The site on this target, a BFN domain-containing protein from the Asgard group, posed a mixed chemical problem. An exposed strand offered backbone groups needing hydrogen bonds, while the helix beside it presented leucines and phenylalanines interspersed with polar and charged side chains. A binder had to cover the nonpolar surface without stranding the polar groups. Nothing was measured here: the structures and outcomes all came from structure prediction.

Target sequence: MKPLLDYDFEVGPVVIDKEGATSAIILHLTPGEPVVFPAEFVADIGEKAGLVVMHHKDRVVKIFPVANEDIYLLRIEISDLSRNFLKQLNFAFNDAKLSDIIFTTGVCLRGERCYYECYFIPDQLVVTLNELEDSLKKIPGVSRVVLKKVS

Starting binder: GIVPVDVEATNDGEPVKALVDLEVSDDEEERTLNMVVLESDGKRYRMFVVAYRENGEVKTEADVEKIGDAQ

Computed backbone of the complex, before any changes:
């Protein structure tokens, strides 16, 4: 493999190795400055937009390429996590036909401070967003539901 | 971190078993709630899995629901 670049720092040296399972580059993170990915990374993905998720606890940023930018966050805050709660959550997702999730995470500390989050595109739903929100609020153990468009 | 875990749950009296990658905390007082879409016997399922460690071993509690047929 041969580096593509032997030129000035504004373009930067970029090594693209498409024979491997991964490609990697070091980008410098300067406050107030944009972070610029190599053009070939973006071109290979084939999408013009990405959902950017910041995992504050882990200090990790994930980028999910998307064709559809109409993306919502669903956050469910849970005061009492039980197996019956999991079943009712499953039923609510089934009733709404919410199955294609871009990203999801959930955490419980001793069953007291639980939350579940997922990011999704609502065109898959067979209910309105308000109906989805209302159905989730009725699940025993749910203390709060947040449904918010990502901007 | 992410750990491969064998998980089993029952849907309509039928067991659904899968080896799934789950987020599992190293803190034994912390539980994670995971959602996995999987295919088994020509069917698609959504499984919600709570994962935690007890005495160093991964434990799970799960519920699974059929969401369609495999594509």
């Amino acid at each position: 493999m041969k580096p593509l670049l032997d030129y000035d720092f504004e373009v930067g040296p970029v090594v693209i190795d498409k024979e491997g399972a991964t490609s990697a580059i070091i980008l410098h993170l300067t406050p107030g400055e944009p972070v610029v990915f190599p053009a070939e990374f973006v071109a290979d993905i084939g999408e013009k937009a990405g959902l950017v998720v910041m995992h504050h606890k882990d200090r990790v940023v994930k980028i999910f390429p998307v064709a559809n930018e109409d993306i919502y966050l669903l956050r469910i805050e849970i005061s009492d996590l039980s197996r019956n709660f999991l079943k009712q959550l499953n039923f609510a997702f089934n009733d709404a036909k919410l199955s294609d999730i871009i990203f999801t995470t959930g955490v419980c500390l001793r069953g007291e401070r639980c939350y579940y989050e997922c990011y999704f595109i609502p065109d898959q739903l067979v209910v309105t967003l308000n109906e989805l929100e209302d159905s989730l609020k009725k699940i025993p153990g749910v203390s709060r539901v947040v449904l918010k468009k990502v901007s | 971190g992410i750990v491969p875990v064998d998980v089993e749950a029952t849907n309509d009296g039928e067991p659904v078993k899968a080896l799934v990658d789950l987020e599992v905390s190293d803190d034994e007082e912390e539980r994670t709630l995971n959602m996995v879409v999987l295919e088994s016997d020509g069917k698609r399922y959504r499984m919600f899995v709570v994962a935690y460690r007890e005495n160093g071993e991964v434990k799970t509690e799960a519920d699974v629901e059929k969401i369609g047929d495999a594509q």

The binder, a 71-residue minibinder, laid its third strand along the target's strand and reached the helix with its fourth and fifth. Below, Lys57 and all residues numbered above 71 belong to the target, and the rest to the binder. Each trial was compared with the incumbent, the best design up to that point.

Trial 1 changed Met35 to Lys and Arg46 to Leu. The methionine had rested on the target's Ile101, Thr104 and Tyr116, while the arginine hydrogen-bonded to Asn90 and the Leu98 backbone and lay against Phe93. The pair ranked far worse, and no reliable complex emerged. Either a charge on a nonpolar patch or the loss of the arginine's hydrogen bonds could have been responsible.

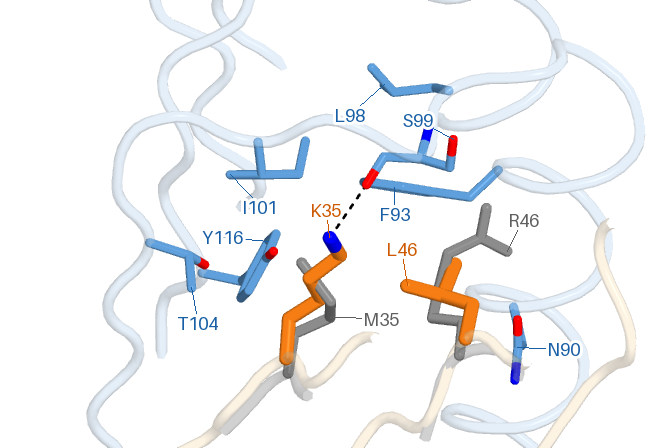
Arg46 to Leu and Met35 to Lys near the target's Asn90, Phe93 and Ile101, with old side chains in gray, new ones in orange and target residues in blue. The close-ups each come from a single predicted structure, whose polar contacts are dashed; the text counts only contacts that most of the models share.

Trial 2 combined Glu29 to Ile, Met35 to Tyr and Phe48 to Asn. Glu29 had held the target's Arg110 through a salt bridge and a backbone hydrogen bond, and Phe48 had sat among Leu89, Asn90, Phe93 and Tyr116. This design ranked far lower, with no dependable placement. It gave up both a charge pair and an aromatic contact, so it said little about the tyrosine.

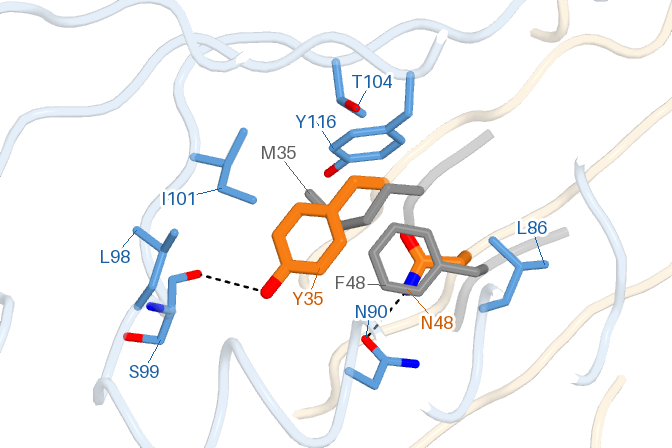
Met35 to Tyr and Phe48 to Asn, with the target's Leu86, Asn90, Ile101 and Tyr116.

In trial 3, Leu22 to Ala and Asp27 to Asn altered a strand residue and a loop residue, neither in steady contact with the target. The ranking was essentially unchanged, and the starting design stayed. Asn27 only grazed Leu109, and a few contacts shifted elsewhere, as seemed reasonable for edits outside the interface.

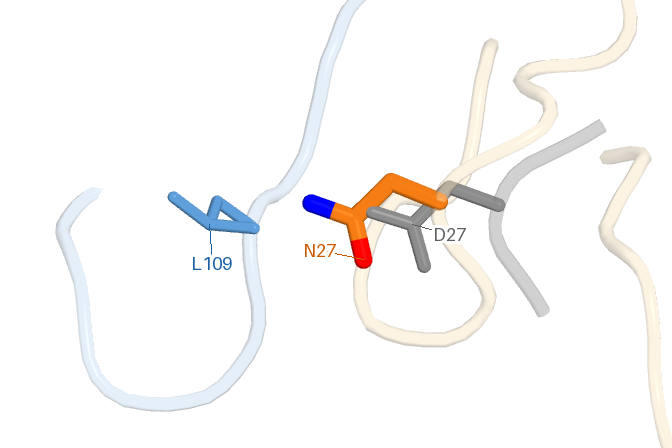
Asp27 to Asn beside the target's Leu109.

Trial 4 made Glu30 to Met, Leu33 to His and Phe48 to Leu. Glu30 had paired with the target's Lys57 and touched Val107; Leu33 had bonded to the Gly106 backbone and leaned on Tyr116. The result ranked far worse and could not be placed with confidence. A lost salt bridge, a polar ring in a nonpolar spot and a smaller residue at 48 were all plausible causes.

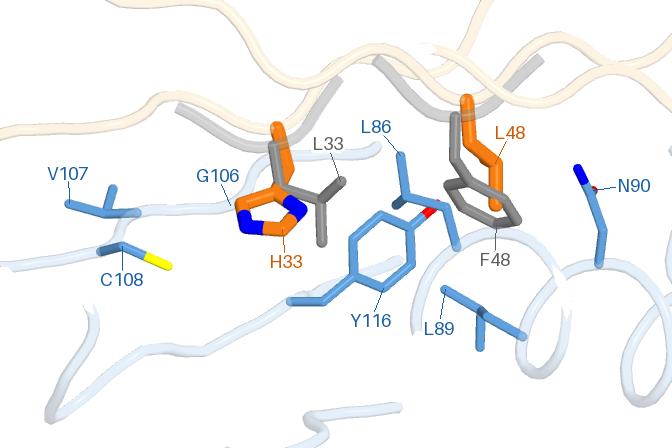
Leu33 to His and Phe48 to Leu among the target's Leu86, Leu89, Gly106 and Tyr116.

Trial 5 brought Arg31 to Glu, Phe48 to Tyr and Asp63 to Tyr. Arg31 had paired its backbone with the target's Cys108, and Asp63 had lain on Leu86, salt-bridged to Lys87 and hydrogen-bonded to Asn90. Together the edits were expected to hurt. The binding mode became uncertain, perhaps because the two tyrosines crowded the helix and the charge pair was gone.

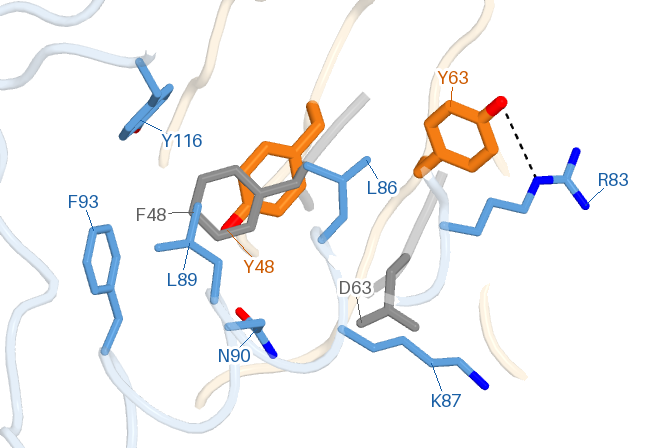
Phe48 to Tyr and Asp63 to Tyr facing the target's Leu86, Lys87, Asn90 and Phe93.

Trial 6 tried Glu29 to Arg, Phe48 to Val and Glu65 to Asp. The first two had touched Arg110 and the helix, respectively, and Glu65 had lain across Asn90, Phe91 and Asn94. This variant ranked lower, again without a trustworthy pose. Placing a positive charge by Arg110 while shortening two helix contacts offered several possible explanations.

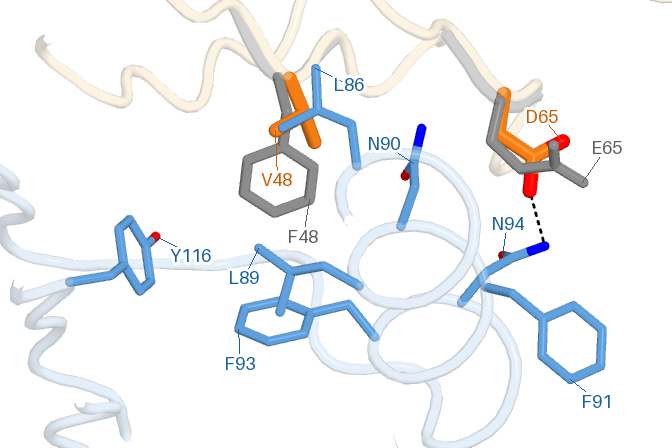
Phe48 to Val and Glu65 to Asp, with the target's Leu89, Asn90, Phe91 and Phe93.

Trial 7 paired Arg31 to Leu, at the backbone link to Cys108, with Phe48 to Leu, in the cluster between helix and strand. It ranked worse. Leu31 kept the backbone bond and touched Arg110, but Glu29 lost its salt bridge. Leu48 met Leu86, Leu89 and Asn90 without reaching Phe93 or Tyr116, which suggested that the ring's reach mattered.

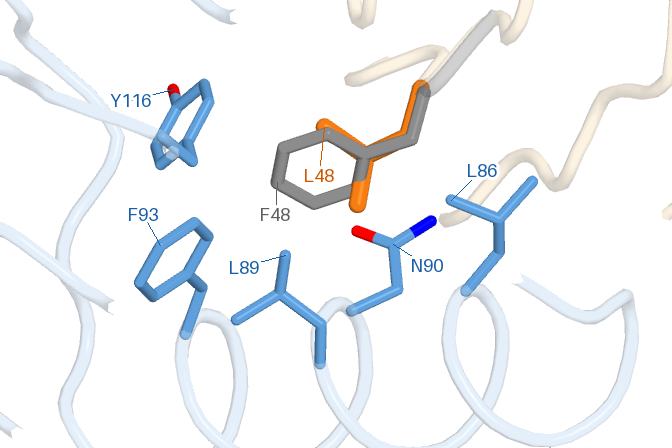
Phe48 to Leu among the target's Leu86, Leu89, Phe93 and Tyr116.

Trial 8 was a single edit, Glu65 to Ile, where the glutamate had touched Asn90, Phe91 and Asn94. It was expected to help, and the design became the incumbent. Isoleucine touched the same residues, so new partners did not explain the gain. The glutamate had made no salt bridge, and a nonpolar, strand-favoring side chain probably covered this surface at lower cost.

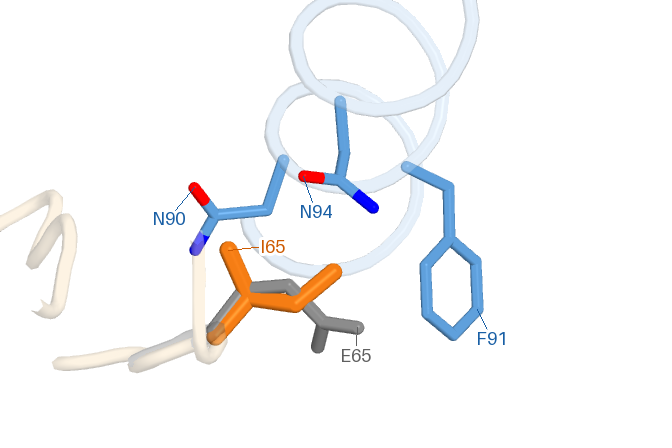
Glu65 to Ile against the target's Asn90, Phe91 and Asn94.

Trial 9 introduced Leu33 to Met, Met35 to Tyr and Val50 to Leu. The old residues had touched Gly106 and Tyr116, Ile101 and Thr104, and Leu81 and Leu86, respectively. The trio ranked higher and was carried forward. Met33 kept its predecessor's contacts and extended to Phe85 and Leu86. Tyr35 lay on Phe93 and Ile101 and hydrogen-bonded to the Ser99 backbone, while Leu50 touched only Leu81. Fuller packing between strand and helix was a likely reason, though no single edit could be credited.

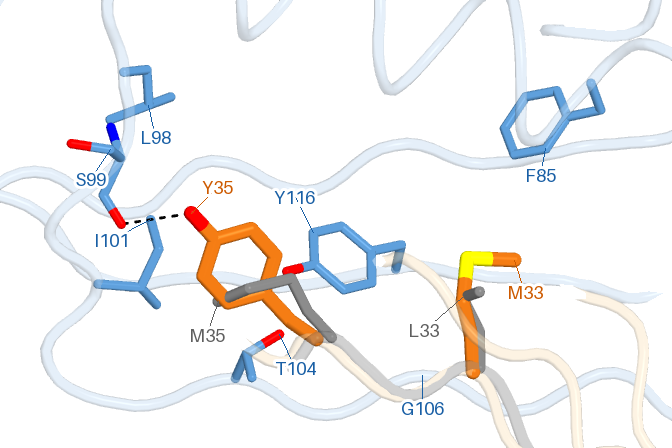
Leu33 to Met and Met35 to Tyr, with the target's Phe85, Ser99, Ile101 and Tyr116.

Trial 10 changed Glu30 to Val, Leu50 to Lys and Asp63 to Asn, replacing the partners of the target's Lys57, Leu81 and Lys87. It ranked far below the incumbent. Val30 only brushed the target strand, Lys50 bonded to the Leu81 backbone, and Asn63 retained its hydrogen bonds to Asn90. Both salt bridges to the lysines had vanished, however, which pointed to the value of the acidic groups.

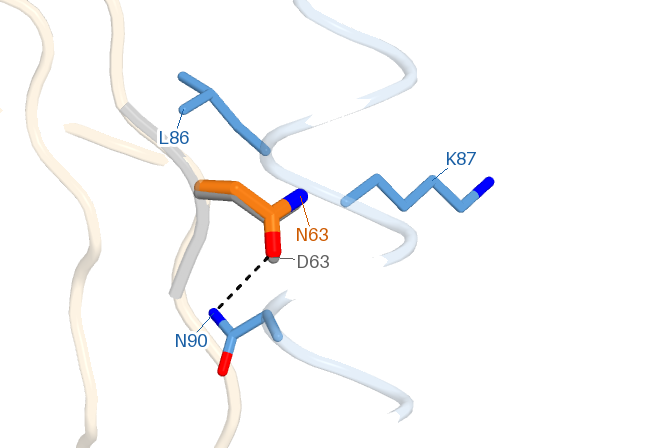
Asp63 to Asn next to the target's Leu86, Lys87 and Asn90.

Trial 11 made Arg31 to His and Val37 to Ile. The arginine had contributed its backbone bond to Cys108, and the valine had scarcely reached Ser99. This pair ranked better and became the new incumbent. His31 kept the bond and also nestled against Cys108 and Arg110, while Ile37 stayed marginal. Less positive charge near Arg110 or a steadier binder strand might have contributed.

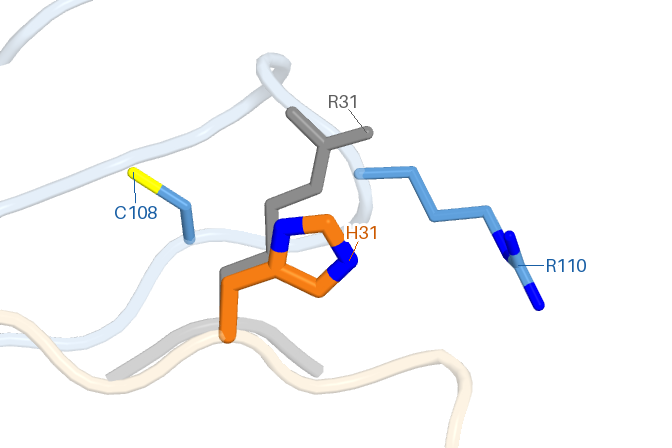
Arg31 to His by the target's Cys108 and Arg110.

Trial 12, His31 to Ala, removed the ring that lay on Cys108 and Arg110. The design ranked about level, so histidine stayed. Alanine preserved the backbone bond but lost the packing, and the Asp63 salt bridge dropped out too. The ring's contacts therefore seemed dispensable and were a doubtful explanation for the preceding gain.

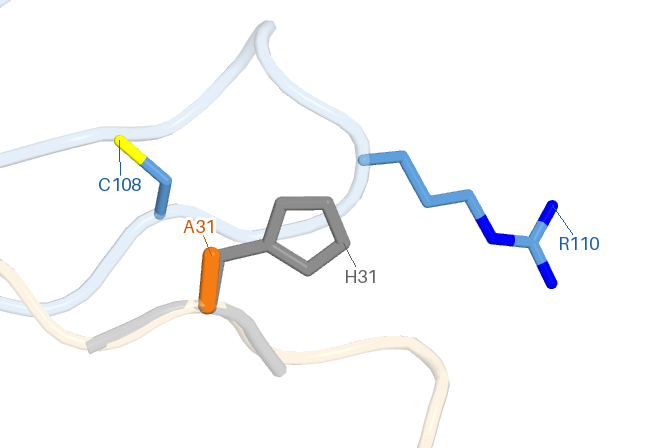
His31 to Ala by the target's Cys108 and Arg110.

Trial 13 combined His31 to Lys, Tyr35 to Gln and Ala62 to Ile. His31 had touched Cys108 and Arg110, Tyr35 had engaged Phe93, Ser99 and Ile101, and Ala62 had skimmed Leu86. The combination ranked far lower. Lys31 kept only the backbone bond, Gln35 touched only Thr104, and Ile62 made a backbone hydrogen bond with Arg83. Losing the tyrosine's contacts was a likely cost, although Arg46 also lost its hold on Asn94.

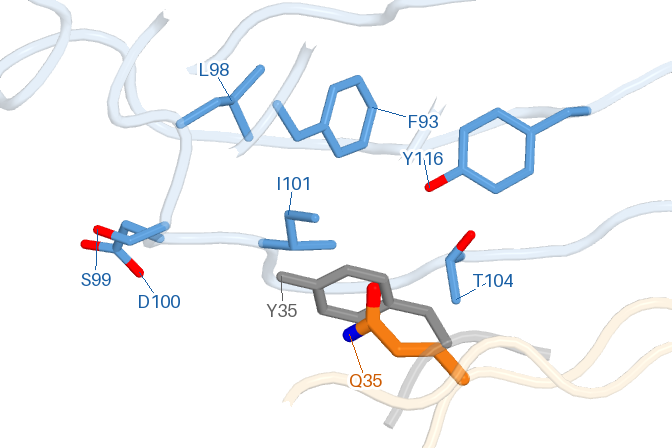
Tyr35 to Gln, with the target's Phe93, Ser99, Ile101 and Thr104.

Trial 14 tested Phe48 to Val alone, at a ring then surrounded by Leu86, Leu89, Asn90, Phe93 and Tyr116. The edit was expected to hurt badly. Valine hardly reached the first three and missed both aromatics, while Tyr35 and Arg46 lost hydrogen bonds. The phenylalanine apparently filled the middle of the interface and helped hold its neighbors in position.

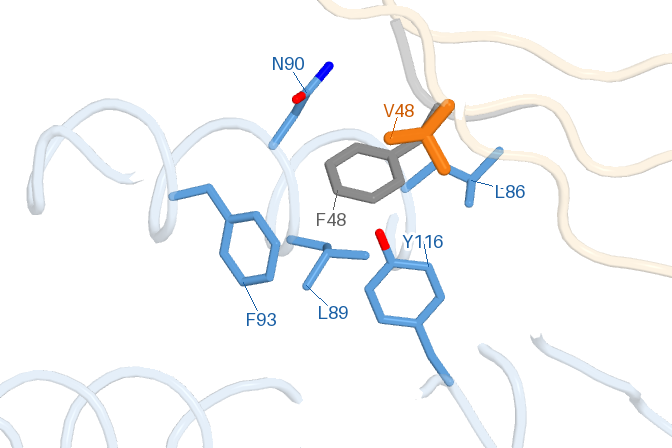
Phe48 to Val amid the target's Leu86, Leu89, Asn90, Phe93 and Tyr116.

Trial 15 brought Met33 to Phe, Phe48 to Tyr and Ile67 to Ala. The first two had shared Leu86 and Tyr116, while Ile67 had only fringed Asn94 and Ser99. The design ranked far worse, and the prediction settled on no convincing complex. A rigid ring and an added hydroxyl may have overfilled the shared space.

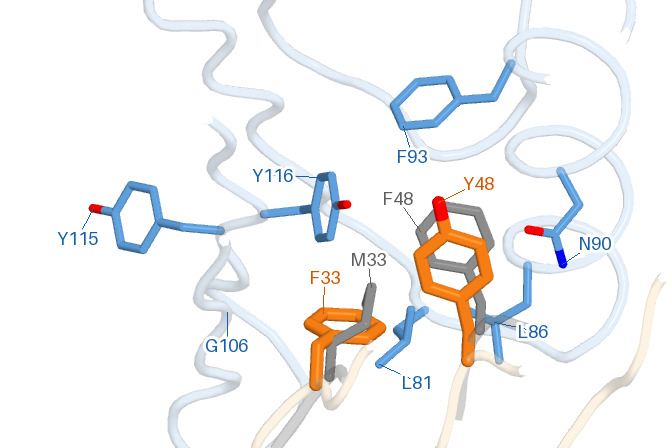
Met33 to Phe and Phe48 to Tyr near the target's Leu86, Phe93, Gly106 and Tyr116.

Trial 16 made Tyr35 to Gln, Met47 to Tyr and Asp63 to Ile. Tyr35 had bonded to Ser99, Met47 had grazed Asn90, and Asp63 had engaged Lys87 and Asn90. These edits ranked much lower. Gln35 retained only Phe93, and Tyr47 found no lasting partner. Ile63 lay along Arg83, Leu86 and Lys87 but lacked the salt bridge and side-chain hydrogen bond. Its packing, and a new pairing of Glu61 with Arg83, apparently could not offset the losses.

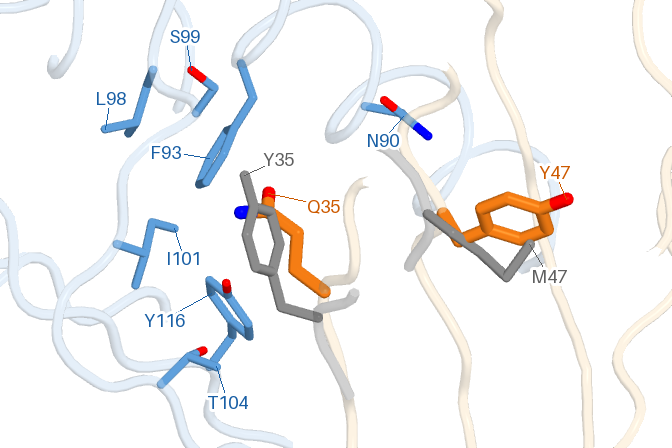
Tyr35 to Gln and Met47 to Tyr, with the target's Asn90, Phe93, Ser99 and Ile101.

Trial 17 tried Glu30 to Asp, Met47 to Arg and Val64 to Glu. Glu30 had reached Lys57 and Val107, whereas the other two had only brushed Asn90. The variant ranked far worse. Asp30 made no salt bridge, neither Arg47 nor Glu64 held a contact, and the binder shifted, breaking Glu29's backbone bond to Arg110. Aspartate may have been too short, though the other new charges could have disturbed the binder's own sheet.

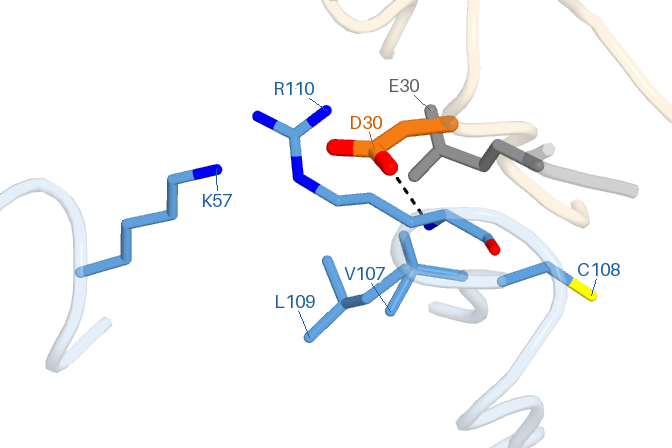
Glu30 to Asp near the target's Lys57, Val107 and Arg110.

Trial 18 isolated Arg46 to Leu. By then the arginine hydrogen-bonded to Asn90, Asn94 and the Leu98 backbone while lying against Phe93. This one edit was expected to hurt severely, and it left no credible pose. Leucine could offer nonpolar surface, but it lacked the length and hydrogen-bond donors that probably tied the helix and following loop to the binder.

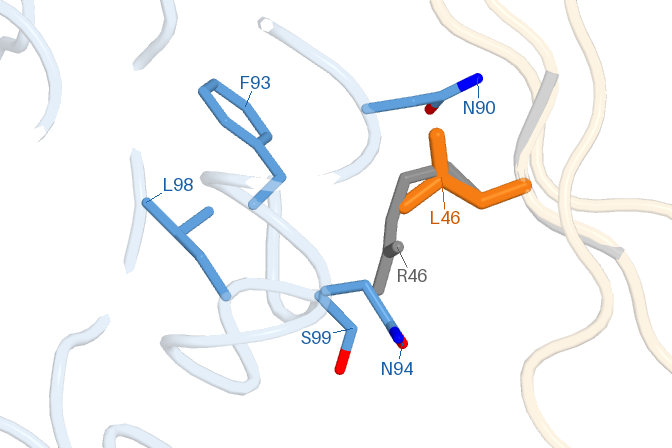
Arg46 to Leu, with the target's Asn90, Phe93, Asn94 and Leu98.

Trial 19 paired Glu29 to Asp, at the salt bridge with Arg110, and Ile65 to Gly, over Asn90 and Asn94. It ranked lower. Asp29 preserved all the glutamate's interactions, whereas Gly65 hardly met the helix and Arg46 lost contacts with both asparagines. Glycine, which covers little and tends to loosen strands, was the likelier cause.

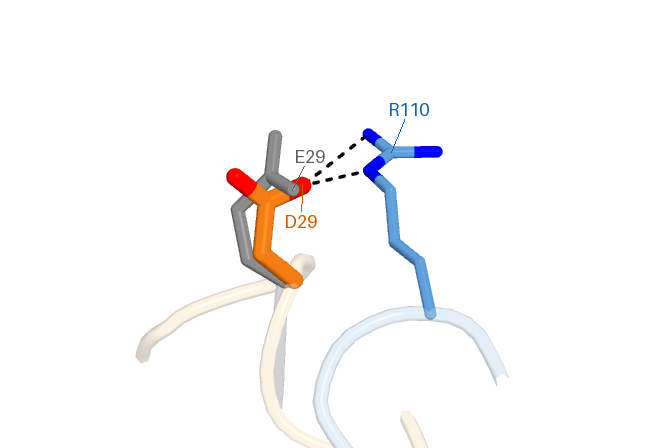
Glu29 to Asp beside the target's Arg110.

The best design overall came from trial 11 and ranked far better than the start, with a confidently predicted interface. It carried Arg31 to His, Leu33 to Met, Met35 to Tyr, Val37 to Ile, Val50 to Leu and Glu65 to Ile.

Final binder: GIVPVDVEATNDGEPVKALVDLEVSDDEEEHTMNYVILESDGKRYRMFVLAYRENGEVKTEADVIKIGDAQ

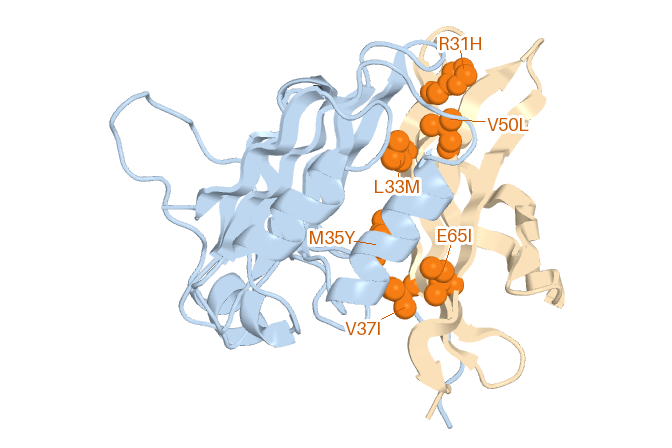
The final complex, with the target in pale blue, the binder in pale orange and side chains that differ from the start as orange spheres.

The predictions favored a binder whose backbone at 29, 31 and 33 paired with the target's Arg110, Cys108 and Gly106, with either histidine or alanine acceptable at 31. The clearest side-chain preferences were phenylalanine at 48, filling the space between helix and strand, and arginine at 46, bonding to Asn90, Asn94 and Leu98. Isoleucine at 65 was favored over glutamate on the helix surface. On evidence from combined edits only, the predictions also preferred flexible, nonpolar methionine at 33, tyrosine at 35, and acids at 29, 30 and 63 facing Arg110, Lys57 and Lys87, with glutamate's length at 30. They argued most firmly against shrinking Phe48 or replacing Arg46 with a hydrophobe, and more tentatively against crowding the center, neutralizing the acids or putting glycine at 65.